The target was YigI, a medium/long-chain acyl-CoA thioesterase from Bacillales.

Target sequence: MSCQKDPLLAEALTKFEESPFWNWLGLEAHRIEPGEVQLKLAIRPDFLNVVRSVHGGVYASILDTTMGFTVRSLAGYPVVTVNMNIHYLKATNQGNLWSKGRIISMGKSLATAEAYIYDDEENPLAHSTGTFKMVRNK

Starting minibinder: MSEEDADRIRRLIERIRLILEAIDDIINDPEEDDEDRMERLLYLLRLTIEELIEAIEKAERRAAQ

Structure prediction before any mutation:
């Protein structure tokens, strides 16, 4: 696994997996490579909005985590979200949500990433782009 | 070559480009903690090139079938 060959990637995964928010959602790391992160989330009834579809905030939470982790996996620094733009493409109410992130560009202090969410049949459910700021400690 | 093989190769090439840009940023504006960062980037570059070679060889074997 790439994490075992890269101490900073392993540290990043540990930090995300220790997060109360990660654990409250029930996120699982599916594939972790430098600049390419894939996550899984099993849908729970708690995630459903008033029309019994997965809440847009749940999509946003997965997209933000996926893009931020994706940037950190290559940059090697913690990141904070500057902005996100989300397109909600299709509703779902059961099964799993699968996210895939990639880096669009990476500078010295800022990176742009994108992510998709798919259902179990690989249909796209949401897409996002976002800008992230690297937190560089001296 | 399959769409999946081409996509993997393209993604590995893009990762190499991003790593090289990060290396160039360090060369042009070095900072105190950049020695460890440079070492990691060079390691990732080597590993990614090895993965790219393997991906190309896999695609060539599939095309020969």
């Amino acid at each position: 696994m790439s994490c075992q060959k890269d101490p900073l990637l392993a540290e990043a995964l540990t930090k995300f997996e220790e997060s109360p928010f990660w654990n409250w959602l029930g996120l699982e790391a599916h594939r972790i490579e430098p600049g390419e992160v894939q996550l899984k989330l099993a849908i729970r009834p708690d995630f459903l909005n008033v029309v019994r579809s997965v809440h847009g905030g749940v999509y946003a939470s997965i997209l933000d985590t996926t893009m931020g982790f994706t940037v950190r996996s290559l940059a090697g620094y913690p990141v904070v979200t500057v902005n996100m733009n989300i397109h909600y493409l299709k509703a779902t109410n059961q099964g799993n949500l699968w996210s895939k992130g990639r880096i669009i560009s990476m500078g010295k202090s800022l990176a742009t990433a994108e992510a998709y969410i798919y259902d179990d049949e690989e249909n796209p459910l949401a897409h996002s782009t976002g800008t992230f700021k690297m937190v560089r400690n001296k | 070559m399959s769409e999946e093989d081409a996509d993997r190769i393209r993604r590995l090439i893009e990762r190499i480009r991003l790593i090289l840009e990060a290396i160039d940023d360090i060369i042009n504006d070095p900072e105190e903690d950049d020695e460890d960062r440079m070492e990691r980037l060079l390691y990732l570059l080597r590993l990614t090139i090895e993965e790219l070679i393997e991906a190309i060889e896999k695609a060539e074997r599939r095309a020969a079938q």

Every structure and every effect on binding described here was predicted by computation, not measured.

The first design combined Asp29Lys and Asp34Gln, and predicted binding was reduced. On the binder's second helix, Asp34 had formed a salt bridge with target Arg136, which glutamine only grazed. Lys29, in the binder's loop, kept a backbone hydrogen bond to target Lys108. Removing acids beside this basic patch probably weakened the attraction.

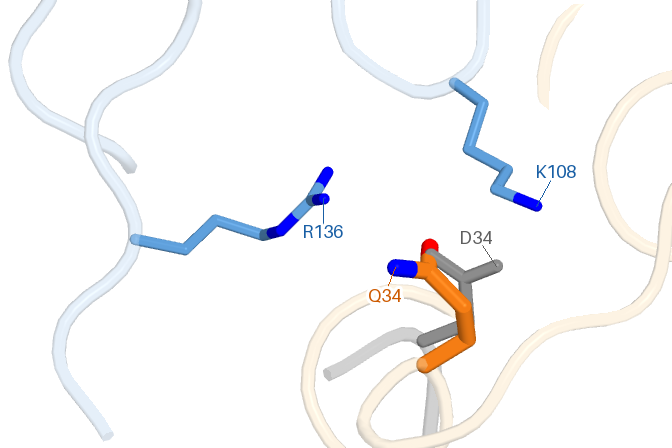
Asp34Gln near target Lys108 and Arg136, with the old binder overlaid on the new pose, the old side chain gray, the new one orange and target residues blue. Dashes in these pictures mark polar contacts in a single prediction; the text counts only contacts that most of the models share.

With Glu14Lys and Ile26Leu, both in the first helix, the design scored below the starting binder. Glu14 had made no lasting contact, but lysine brought a positive charge near target Arg102, a plausible source of repulsion. Leu26 lost isoleucine's faint contact with target Lys108.

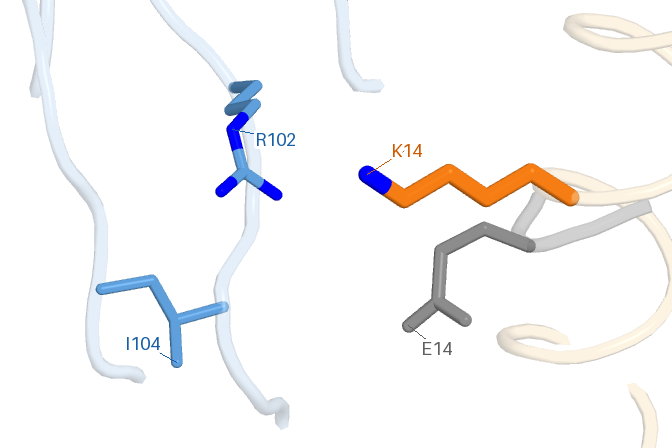
Glu14Lys with target Arg102 and Ile104.

Predicted affinity fell with Ile26Ala and Arg37Gln. Gln37, on the second helix, still lay against target Tyr77 but gained nothing to replace arginine's hydrogen bond to the target's Ala75 backbone. Ala26 no longer reached target Lys108. The starting sequence remained the running best.

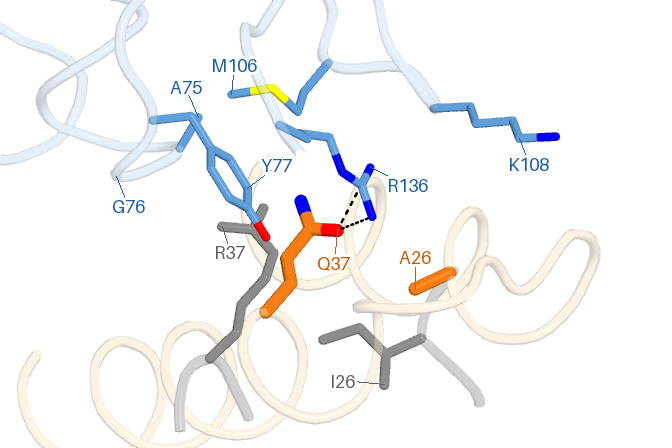
Arg37Gln and Ile26Ala with target Ala75, Tyr77, Lys108 and Arg136.

Arg11Ala with Arg40Lys was expected to give a weaker binder. Arg40 had paired with target Asp6, rested on Leu8 and hydrogen-bonded to the backbone of Ser73 and Leu74. Lysine, lacking the branched guanidinium group that can bridge several partners, lay against target Tyr77 instead. Ala11 also gave up a salt bridge to target Glu36, so either mutation could have been responsible.

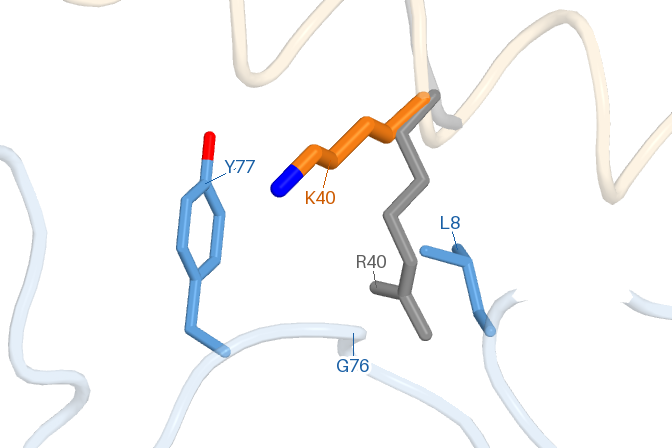
Arg40Lys with target Leu8, Gly76 and Tyr77, the old binder overlaid on the new pose.

The pair Leu18Lys and Asp25Trp was predicted to be strongly deleterious. On the first helix, Leu18 had nestled against target Leu74 and Ile103. Lysine retained only Ile103 and brought a charge to a nonpolar surface, which is usually costly. Trp25 touched target Gly107 and hydrogen-bonded to the Met106 backbone, where aspartate had made little contact, but these gains did not rescue the design.

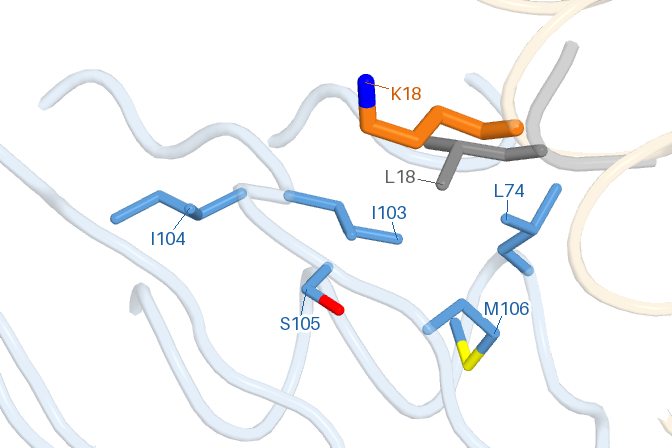
Leu18Lys with target Leu74 and Ile103 through Met106.

Glu21Gln and Ile53Arg together improved predicted binding, and the design became the running best. Neither original residue had engaged the target steadily. Gln21 now brushed target Met106, Arg53 made no persistent contact, and binder Leu44 settled against target Asp6. These small changes did not clearly explain the gain.

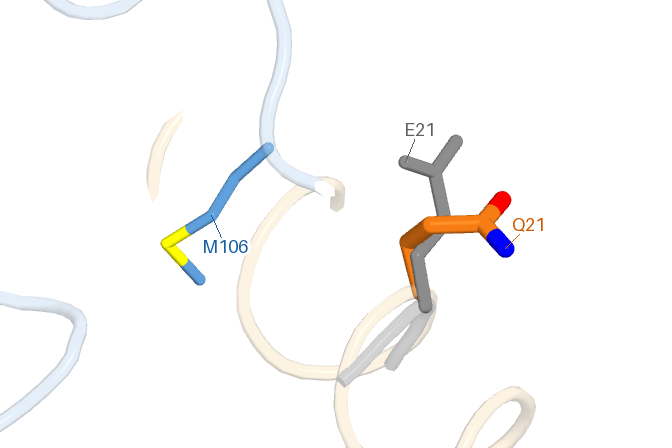
Glu21Gln beside target Met106.

A design adding Leu18Trp and Glu51Met scored far below the running best. Tryptophan kept leucine's contacts and reached target Ile104, while methionine removed an acid close to target Glu33. However, binder Arg15 came away from target Pro34, and binder Asp25 and Asp34 lost their interactions with target Lys108. The large indole may have disturbed the fit along the helix.

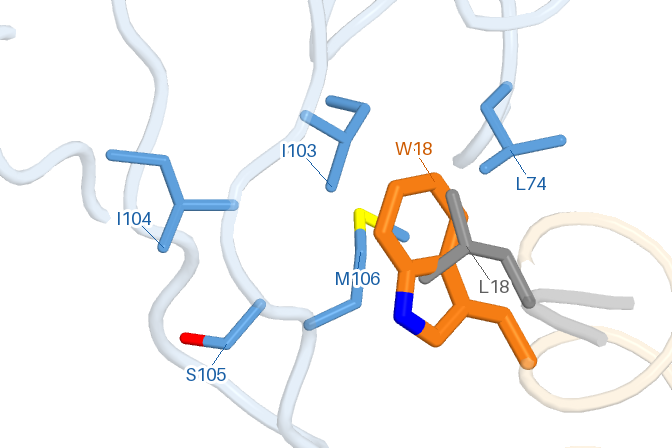
Leu18Trp with target Leu74 and Ile103 through Met106.

The conservative mutations Arg11Lys and Leu18Ile reduced predicted binding. Lys11 preserved the salt bridge to target Glu36, and Ile18 added target Met106 to leucine's partners. Elsewhere, binder Arg15 lost its pairing with target Glu36, while binder Glu14 gained one with target Arg102. The contacts offered no clear cause.

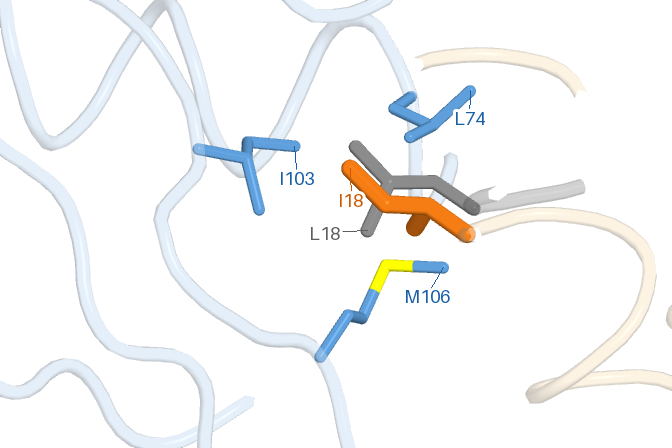
Leu18Ile with target Leu74, Ile103 and Met106.

When Arg11Thr was combined with Asp25Trp, predicted affinity fell sharply. Threonine was too short and uncharged to maintain the salt bridge to target Glu36. Trp25 again reached the target's Met106 backbone and Gly107. Its appearance in another large decline suggested that bulk was unwelcome here, although it was never tested alone.

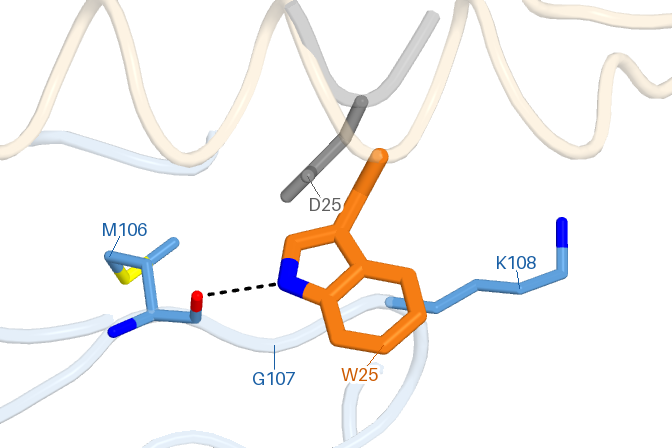
Asp25Trp with target Met106, Gly107 and Lys108.

The design bearing Asp29Ser and Arg40Leu was expected to be a much weaker binder. Ser29 retained the backbone hydrogen bond to target Lys108. Leu40, like lysine earlier, lay against target Tyr77 and abandoned Asp6, Leu8, Ser73 and Leu74. Both results pointed to a need for arginine's reach and hydrogen-bonding geometry.

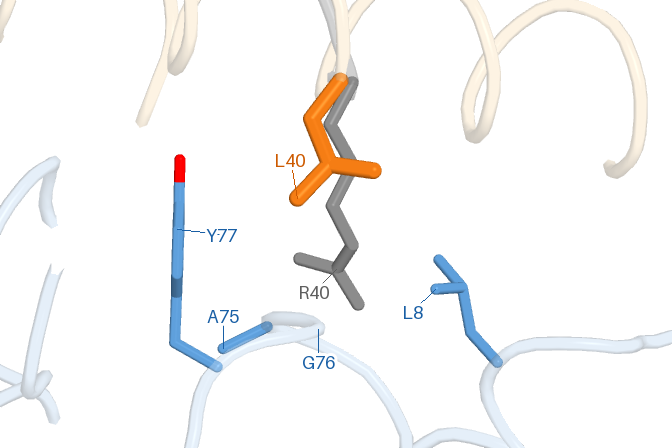
Arg40Leu with target Leu8, Ala75, Gly76 and Tyr77, the old binder overlaid on the new pose.

Glu14Asp with Arg37Pro was predicted to be beneficial, and both were carried forward. Position 14 stayed clear of the target. In the running best, Arg37 had touched only target Tyr77, whereas proline fitted among Ala75, Tyr77, Met106, Lys108 and Met134. The binder shifted, bringing its Ala22 onto target Met106 and separating its Arg8 and Arg11 from target Glu33 and Glu36. Closer nonpolar packing apparently outweighed those lost salt bridges.

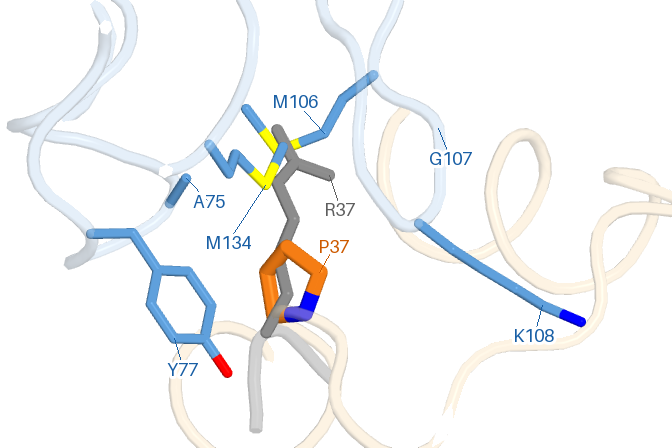
Arg37Pro with target Ala75, Tyr77, Met106, Lys108 and Met134, the old binder overlaid on the new pose.

Predicted binding was greatly reduced by Glu35Phe and Leu44Phe, both on the second helix. Glu35 had rested against target Arg136 and made a backbone hydrogen bond to it, and phenylalanine did neither. Phe44 kept target Leu74 but exchanged Pro34 for Leu8 and Gly76. The binder moved again, perhaps to accommodate the larger ring.

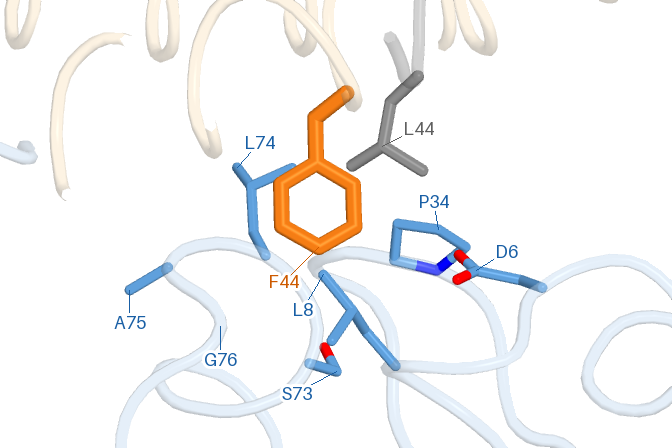
Leu44Phe with target Leu8, Pro34, Leu74 and Gly76.

Arg15Tyr and Leu41Glu produced a design that scored far below the running best. Arg15 had paired with target Glu33 and lain against Pro34, while Leu41 had covered target Leu74. The variant could not be placed reliably on the target, so its contacts were unknown. Losing a salt bridge and charging a hydrophobic contact were both plausible causes.

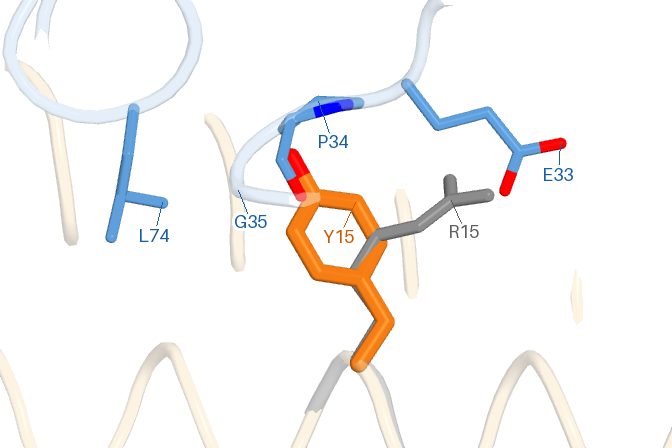
Arg15Tyr with target Glu33, Pro34, Gly35 and Leu74, the variant overlaid on the earlier pose.

With Asp25Ser and Pro37Tyr, predicted affinity rose, giving a new running best. Tyr37 kept most of proline's partners, added target Arg136, and formed hydrogen bonds through its own backbone to target Tyr77 and to the backbone of target Gly107. Ser25 moved from target Ser105 and Met106 to Gly107, hydrogen-bonding to the Lys108 backbone. A small polar residue and an aromatic ring with a hydroxyl seemed to suit this partly polar surface, though their contributions were not separated.

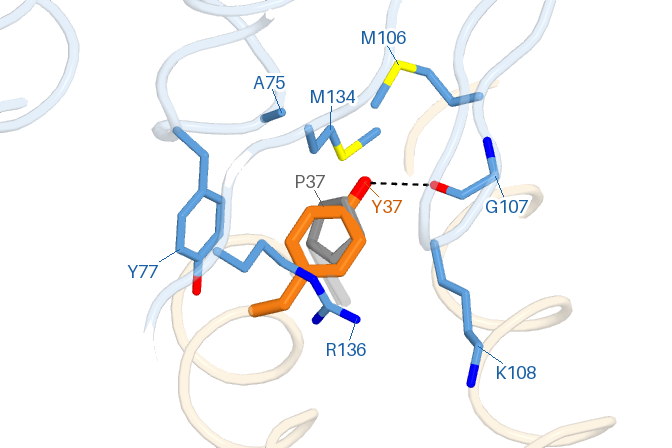
Pro37Tyr with target Ala75, Tyr77, Gly107, Lys108, Met134 and Arg136.

Introducing Ile26Asp and Asp34Lys was predicted to be highly deleterious. Asp34 had formed salt bridges with target Lys108 and Arg136, and lysine reversed the charge facing them. Asp26 paired with target Arg136 but gave up isoleucine's packing against Lys108. Binder Ser25 and Asp29 also lost their hydrogen bonds to Lys108, suggesting that a nearby acid could not replace the original arrangement.

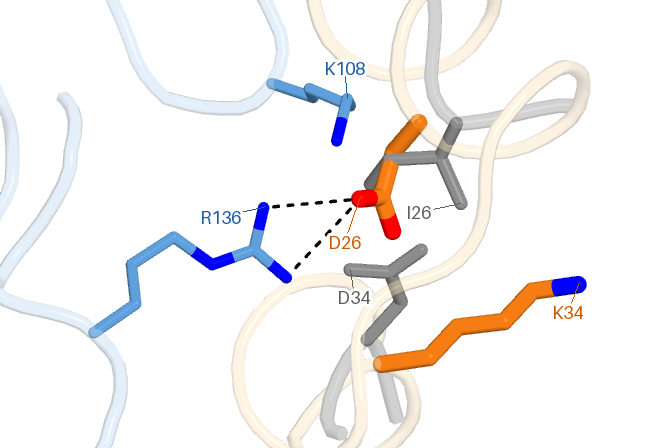
Asp34Lys and Ile26Asp with target Lys108 and Arg136.

Arg8Leu with Ala22Phe was expected to make a far weaker binder. Leu8 lost the salt bridge to target Glu33, although it also removed a like charge near Arg31. Ala22 had touched only target Met106, and phenylalanine extended to Ala75, Gly107, Lys108 and Met134. Binder Leu18 and Ile19 meanwhile lost contact with target Met106 and Leu74, respectively. The ring may have crowded a surface already occupied by binder Tyr37.

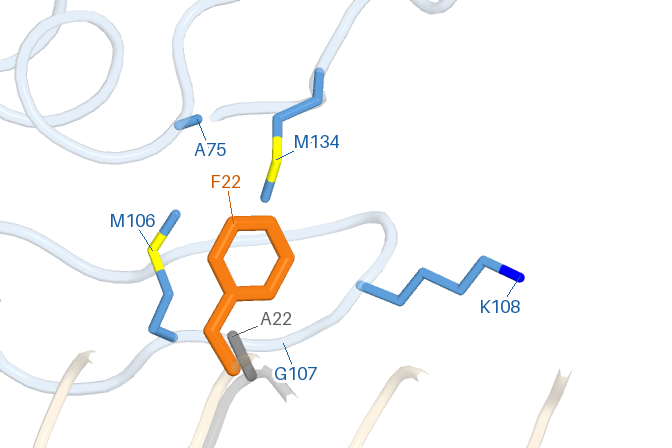
Ala22Phe with target Ala75, Met106, Gly107, Lys108 and Met134.

The best design overall carried Glu14Asp, Glu21Gln, Asp25Ser, Arg37Tyr and Ile53Arg. It scored far above the starting binder, and its interface was predicted with confidence.

Final sequence: MSEEDADRIRRLIDRIRLILQAIDSIINDPEEDDEDYMERLLYLLRLTIEELREAIEKAERRAAQ

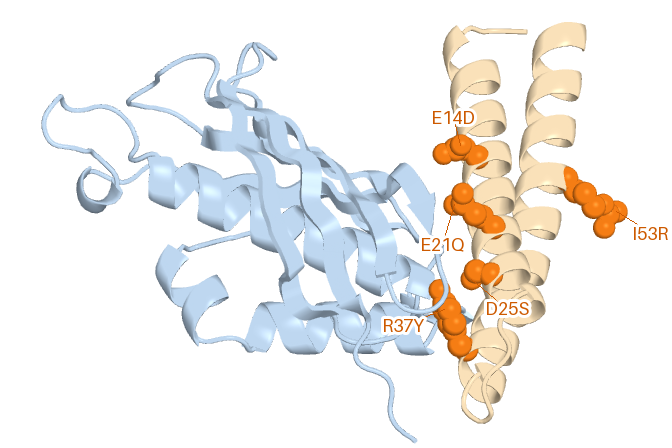
The final complex, with the target pale blue, the binder pale orange and side chains that differ from the start shown as orange spheres.

Because mutations came in pairs, the preferences at individual positions remained inferences. The predictions favored a closely fitted nonpolar center, with binder Leu18, Ile19, Ala22 and Leu44 covering target Leu74, Ile103 and Met106. At binder position 37, they favored a ring against target Ala75, Tyr77 and Met134, best supplied by tyrosine alongside a small polar residue at position 25.

Around this center, they favored complementary charges: binder Arg40 engaging target Asp6 and the Ser73 and Leu74 backbone, binder Arg15 facing target Glu33, and acids in and near the binder's loop, especially Asp34, facing target Lys108 and Arg136. They disfavored designs that replaced these charged residues, put charges at binder positions 18 or 41, or placed large aromatics at positions 18, 22, 25 or 44, even when the larger side chain touched more of the target.